# Designing a minibinder for a bacterial secondary thiamine-phosphate synthase enzyme

Target sequence: MIHTRDQEIINITSEVEKMIKESKLQTGLINLSILHTSASLFVQENASEDVLLDISDFINTLVPQSSKYRHDLEGPDDMPAHIKSLITNSNLTFSVKNNTILLGRWQGIYLYEHRTGERTRAVILHLMGS

Starting binder: SPRYVIRVRKVYLARVESRRGRRYVLAAYLIPVQPADAAPDDPVGDGDDAMSVAEIERRVRAHFERVAAVLAQ

Backbone model:
């Protein structure tokens, strides 16, 4: 179970797996592309919440909202969110074999929301192969 | 309780056969990650970059239709 947090690391692995099954793709590639500059994607351990909590704490220490930025017209969390997105991923690519995504045993696929407040984020899953 | 819900949308799914008989699966899905109380048609993003789910779907579908045409050669 993933704790419901104010933080915005959201596991999307099962949705990706379901779409691969639905598509009937047997062998090929998938790509995930996030449509934002203030949210991002990453692969990380899915077995312990503490890993995600430690990552969140580290990233917030590295890129604090209290820093002065030239770009400040959209609130104190906007420029920090852009920087956090820059240092994480906007695209992830995975192999598919036998209608199954090739992930390590402990790998999960995550959406990382960097802004405060609630908003809708979109990821495109693209599949191609045979 | 989760703060977000995921309302996956199938945008494109085709089995494409080329003139030489090669067969491909080509698909695109949109994965909106929305606040639990958001309407399905709420805009994606915020402020200047907000875009409707329907507009995103139209653009992705049009692109993938062109890719399918290339594969069908």
């Amino acid at each position: 179970m993933i704790h419901t947090r104010d933080q915005e690391i959201i596991n999307i692995t099962s949705e990706v797996e379901k779409m691969i099954k639905e598509s009937k793709l047997q062998t090929g590639l998938i790509n995930l592309s996030i449509l934002h500059t203030s949210a991002s994607l990453f692969v990380q351990e899915n077995a312990s919440e503490d890993v995600l909590l430690d990552i969140s704490d580290f990233i917030n220490t590295l890129v604090p909202q209290s820093s002065k930025y030239r770009h400040d017209l959209e609130g104190p969390d906007d420029m920090p969110a852009h920087i956090k997105s820059l240092i994480t991923n906007s695209n992830l690519t995975f192999s598919v074999k036998n209608n199954t995504i090739l992930l390590g045993r402990w790998q999960g696929i995550y959406l990382y929301e960097h802004r405060t407040g609630e908003r809708t984020r979109a990821v495109i899953l693209h599949l191609m192969g045979s | 309780s989760p703060r977000y819900v995921i309302r996956v949308r199938k945008v494109y799914l085709a089995r494409v056969e080329s003139r030489r008989g090669r067969r491909y699966v080509l698909a695109a899905y949109l994965i909106p990650v929305q606040p639990a109380d958001a309407a399905p048609d709420d805009p994606v993003g915020d402020g200047d970059d907000a875009m409707s789910v329907a507009e995103i779907e139209r653009r992705v579908r049009a692109h993938f239709e062109r890719v399918a045409a290339v594969l069908a050669q």

All structures here are computed, and every effect on binding comes from calculation rather than experiment.

## 1. What does A to P at position 38 do?

The binder's A38 sits in a loop, grazing target T120. Predicted affinity is lower with proline, so the starting design remains the incumbent. P38 makes no lasting contact, and although binder D37 is no longer near the like-charged target E118, proline may constrain the loop unfavorably.

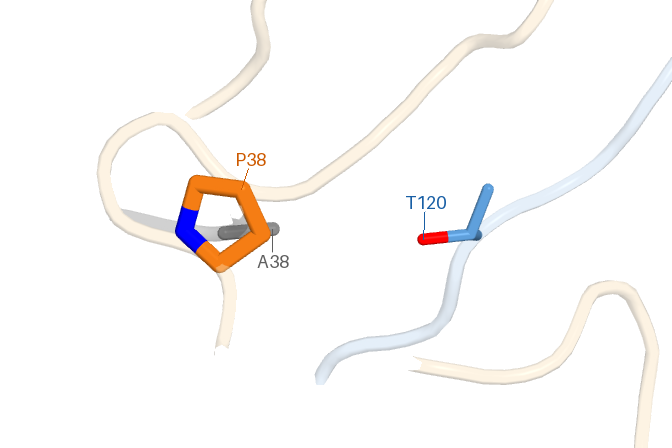
A to P at position 38 near target T120, with the old side chain gray, the new one orange and target residues blue. These views use one predicted model apiece and draw its polar contacts as dashes; the discussion ignores those that don't recur across predictions.

## 2. What about R to K at position 19 with V to I at position 25?

Binder R19, in a loop, has no stable target contact. V25, on the second strand, rests against target L25 and forms a backbone hydrogen bond with G129. The pair is predicted to boost binding, and this candidate becomes the incumbent. K19 still has no steady partner, while the longer I25 also reaches target K24. That might help, but the two replacements share the credit.

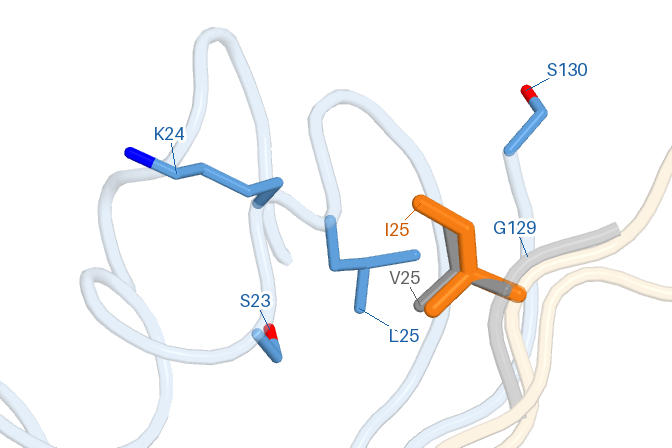
V to I at position 25, with target K24, L25 and G129.

## 3. How does P to E at position 35 fare?

P35 lies late in the binder's second strand, against target E118 and R119. The replacement is predicted to diminish binding. E35 touches only E118, and new polar contacts from binder D46 to target S38 and R121 do not compensate. Losing proline's rigidity and its fit against R119 may be the cost.

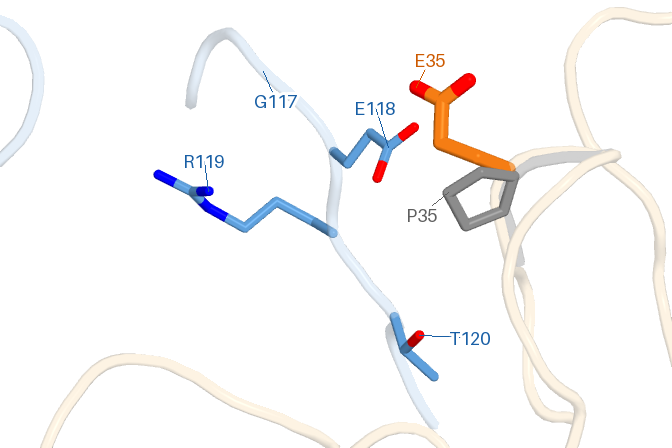
P to E at position 35, beside target E118 and R119.

## 4. What follows from R to F at position 3?

The binder's loop residue R3 touches target T4 and forms a salt bridge with E118. This candidate has lower predicted affinity. F3 leans on target R5 instead, and an uncharged ring cannot supply the salt bridge, which likely explains the drop.

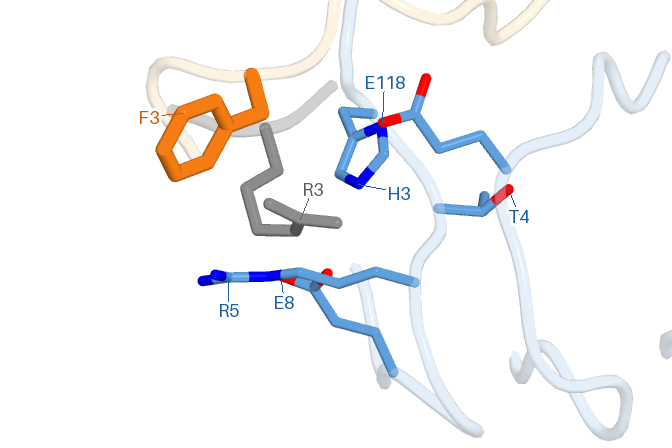
R to F at position 3, with target T4, R5 and E118.

## 5. And P to V at position 35?

The incumbent retains P35 and its contacts with target E118 and R119. With valine, predicted affinity is lower. Like glutamate, it keeps E118 and loses R119. Since a charged and a nonpolar residue behave alike, proline's shape probably matters more than charge.

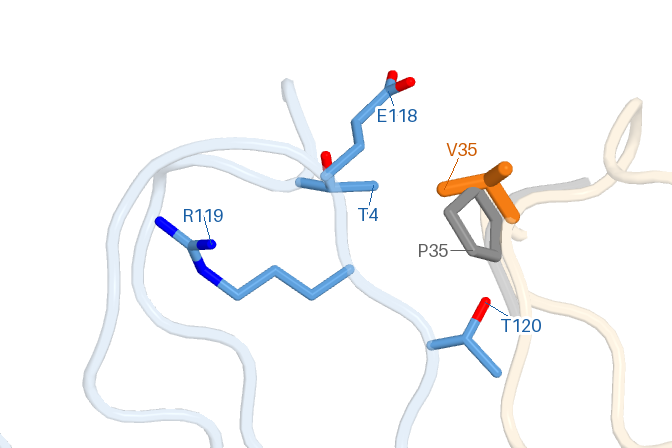
P to V at position 35, near target E118 and R119.

## 6. What comes of Y to W at position 29 with F to M at position 64?

Binder Y29, midway along the second strand, contacts target M19, L125 and L127. F64, in the helix, meets target H126. Predicted affinity is essentially unchanged, and the incumbent stays. W29 picks up E22 and S23 but gives up L127, while M64 still meets H126. Either both replacements matter little or their effects cancel.

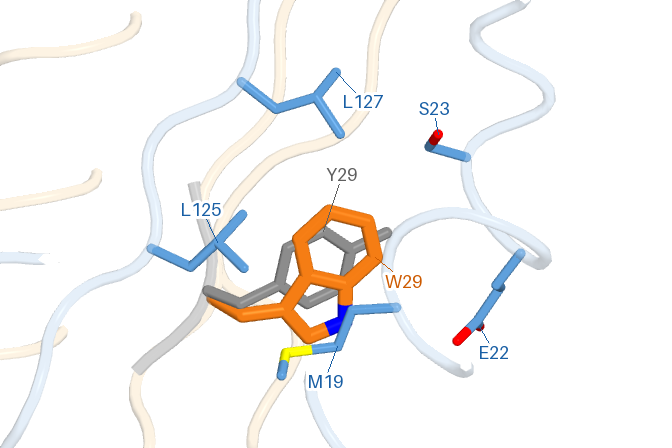
Y to W at position 29, among target M19, E22, S23, L125 and L127.

## 7. How do L to F at position 13 and Q to L at position 34 play out?

On the binder's first strand, L13 touches target S23; on the second, Q34 touches T120. Together the replacements are predicted to diminish binding. Both keep their partners, so the contacts offer no clear explanation. Extra bulk or lost polarity beside these small polar residues could be responsible.

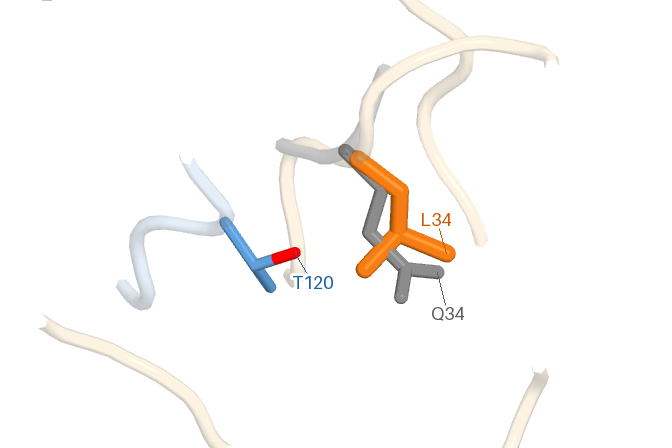
Q to L at position 34, next to target T120.

## 8. What happens with K to R at position 10 and A to T at position 27?

Binder K10, on the first strand, only brushes target E22. A27, on the second, sits against target L127 and hydrogen-bonds to its backbone. Predicted affinity is much lower. The new residues keep those contacts, but binder L13 loses target S23. Threonine may crowd a tight spot, though R10 cannot be ruled out.

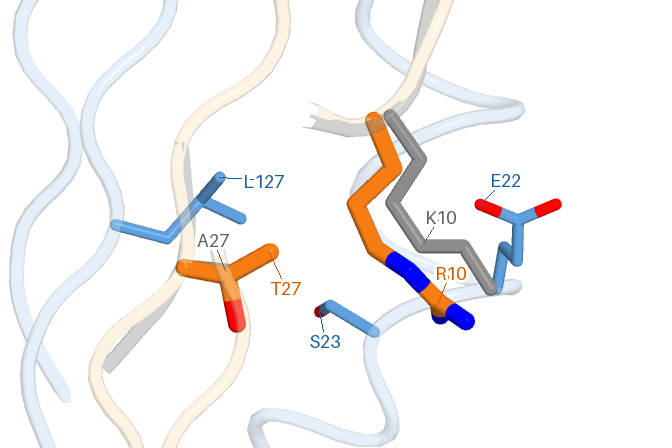
A to T at position 27 and K to R at position 10, with target E22, S23 and L127.

## 9. Does L to I at position 30 matter?

L30, on the binder's second strand, lightly contacts target L35, A122, V123 and I124. Predicted binding holds about level, so the replacement is not kept. I30 settles against I124, apparently trading several glancing contacts for a firmer one.

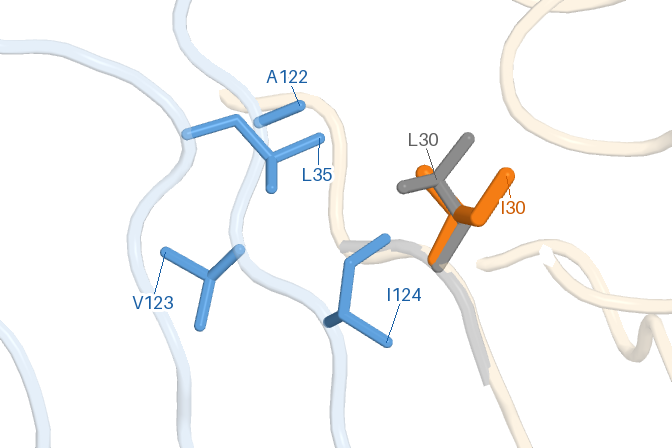
L to I at position 30, with target L35, A122, V123 and I124.

## 10. What is the effect of V to D at position 33?

The binder's second-strand V33 nestles against target I10 and L111 and forms a backbone hydrogen bond with R121. Aspartate is predicted to diminish binding sharply. The complex cannot be modelled reliably, so new contacts are unknown. Burying a charge among nonpolar side chains is the likely problem.

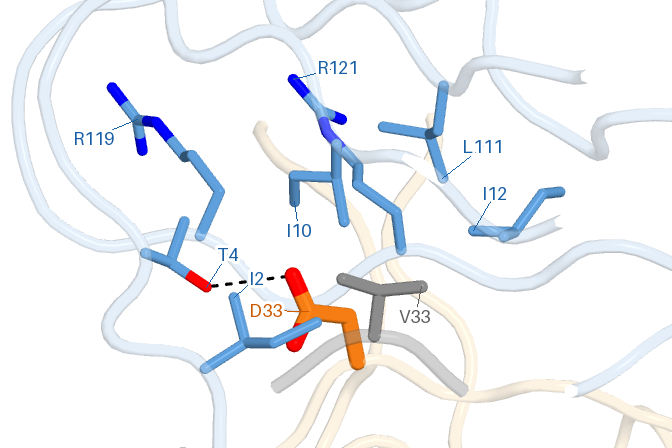
V to D at position 33, with target I10, L111 and R121.

## 11. What does F to M at position 64 do alone?

In the incumbent's helix, F64 still lies against target H126. Predicted affinity is higher, making this candidate the new incumbent. M64 keeps the same partner, and its flexible side chain may fit the histidine more comfortably. This suggests that W29 offset a benefit in candidate 6.

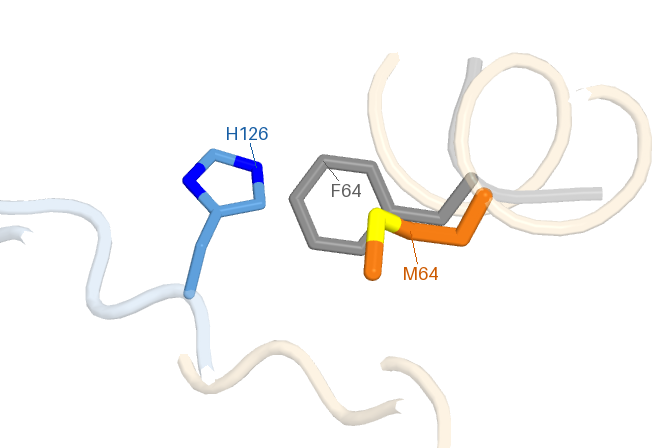
F to M at position 64, against target H126.

## 12. How about Y to F at position 4 with L to F at position 26?

Binder Y4, on the first strand, contacts target I10, and L26, on the second, contacts M128. Predicted affinity comes out lower. F4 adds target E8 and F26 keeps M128, while binder I25 loses target K24. The missing hydroxyl or the bulkier residue at 26 could be the cause.

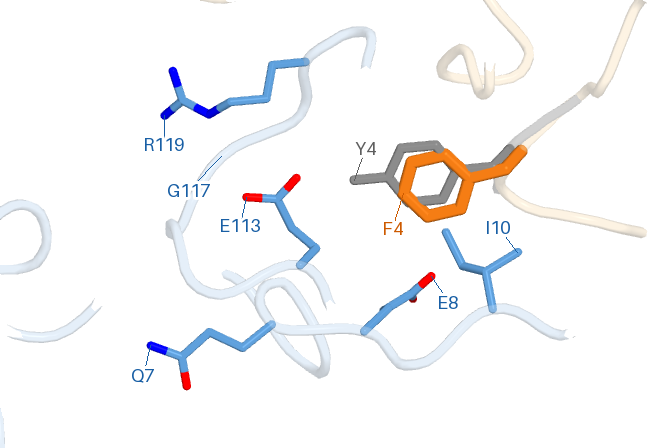
Y to F at position 4, near target E8 and I10.

## 13. Where do R to E at position 23 and L to I at position 71 lead?

The binder's second-strand R23 skims target G129 and S130, and L71, in the helix, rests on M128. Predicted binding scarcely moves, and the incumbent stands. E23 just reaches S130, and I71 has only a faint contact with M128. This edge of the interface seems tolerant, even of a charge reversal.

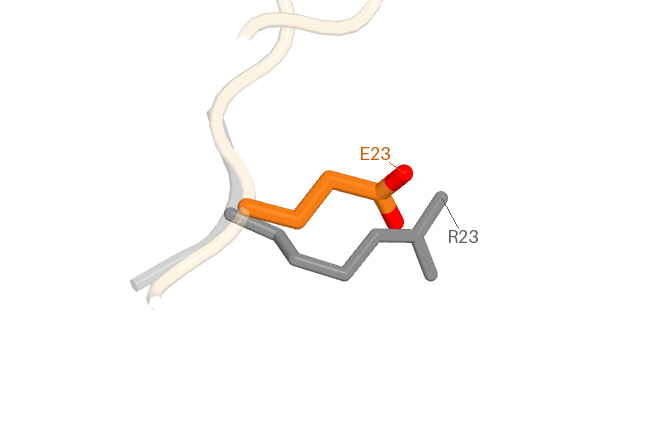
R to E at position 23, with no target residue close enough to draw.

## 14. What about V to E at position 33?

Binder V33 still contacts target I10 and L111, with its backbone bonded to R121. Predicted affinity is far lower with glutamate. As with aspartate, no dependable bound arrangement emerges. The shared outcome suggests that this nonpolar patch resists a negative charge at either side-chain length.

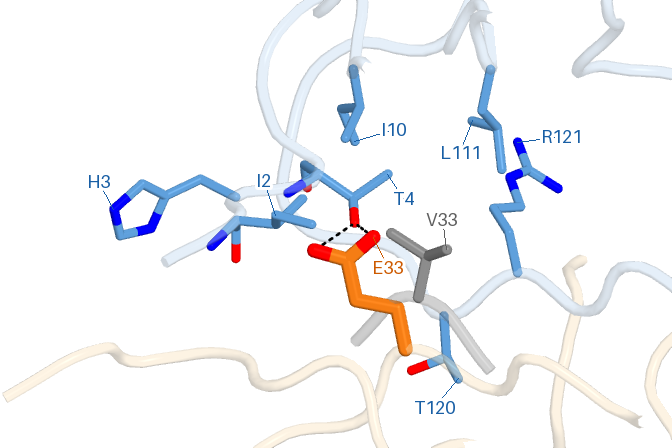
V to E at position 33, with target I10, L111 and R121.

## 15. What does I to V at position 25 change?

Binder I25 touches target K24 and L25 and hydrogen-bonds to the backbone of G129. Restoring valine leaves predicted affinity about the same, and isoleucine stays. V25 loses only K24, so that contact seems to count for little. The gain in candidate 2 may owe something to K19, though the contacts do not show how.

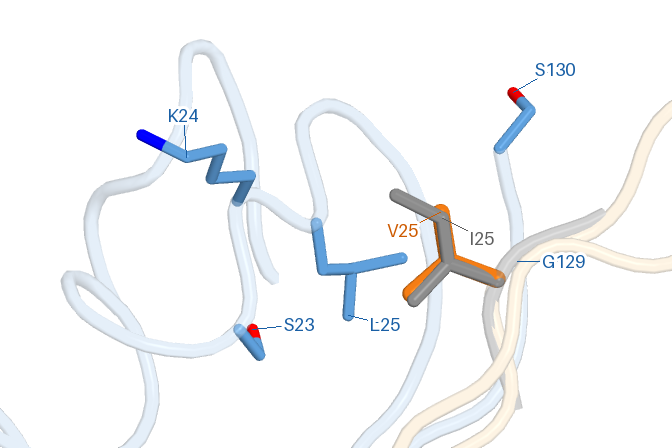
I to V at position 25, beside target K24, L25 and G129.

## 16. How do A to F at position 27 and G to Q at position 45 fare?

Binder A27 lies against target L127, and G45, in a loop, shares a backbone hydrogen bond with target T120. The candidate is predicted to diminish binding greatly. F27 additionally reaches target S23, and Q45 adds hydrogen bonds to H36 and R121. However, binder L13 loses target S23, I25 loses K24, and D46 loses its salt bridge with R119. Either larger residue may displace its neighbors. Both candidates that enlarge A27 dislodge L13, hinting at limited room, but neither isolates that replacement.

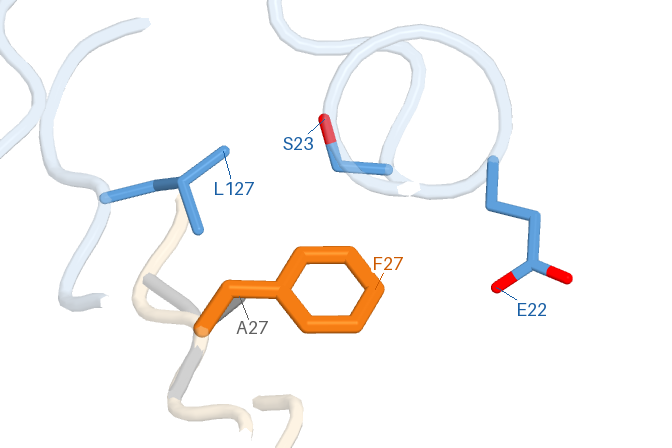
A to F at position 27, with target E22, S23 and L127.

## 17. What happens with P to L at position 32?

P32, in the binder's second strand, makes only slight contact with target R121 and A122. Predicted affinity is much higher, and this candidate becomes the incumbent. L32 sits firmly against A122. Binder Q34 gains a hydrogen bond to target T120 and I6 reaches I10, although I31 loses its side-chain contact with V123. Leucine offers more nonpolar surface and restores the backbone NH that proline lacks, probably allowing a more regular strand.

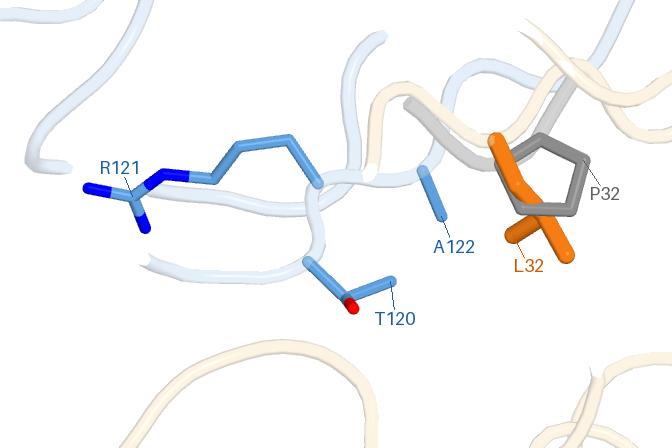
P to L at position 32, with target T120, R121 and A122.

## What does this target want from a binder?

The best design overall carries R to K at position 19, V to I at position 25, P to L at position 32 and F to M at position 64. Its interface is modelled with confidence, and its predicted affinity is far higher than the starting design's.

Final binder: SPRYVIRVRKVYLARVESKRGRRYILAAYLILVQPADAAPDDPVGDGDDAMSVAEIERRVRAHMERVAAVLAQ

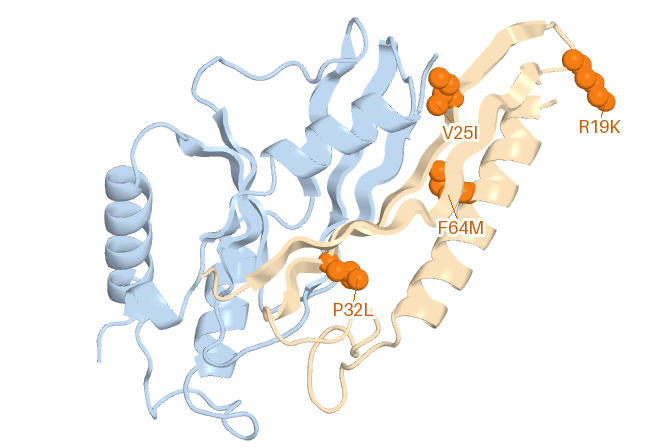
The final complex, with the target pale blue, the binder pale orange and side chains that differ from the start as orange spheres.

The predictions favor a binder that extends the target's sheet, with positions 25, 27, 29, 31 and 33 pairing with the backbone of target G129, L127, L125, V123 and R121. Along this strand they favor valine or isoleucine at 25, leucine at 32 and nonpolar valine at 33 against target I10 and L111. More tentatively, they favor small alanine at 27 and tyrosine at 29.

Around the strand, the preferred residues are proline at 35, a positive side chain at 3 for target E118, and methionine at 64 against H126. The final model also retains G45 and the salt bridges from binder D46 to target R115 and R119.

The predictions argue against acidic residues at 33, proline at 32 or 38, and probably extra bulk at 27 or 45. Added contacts count for little when they disturb those already in place.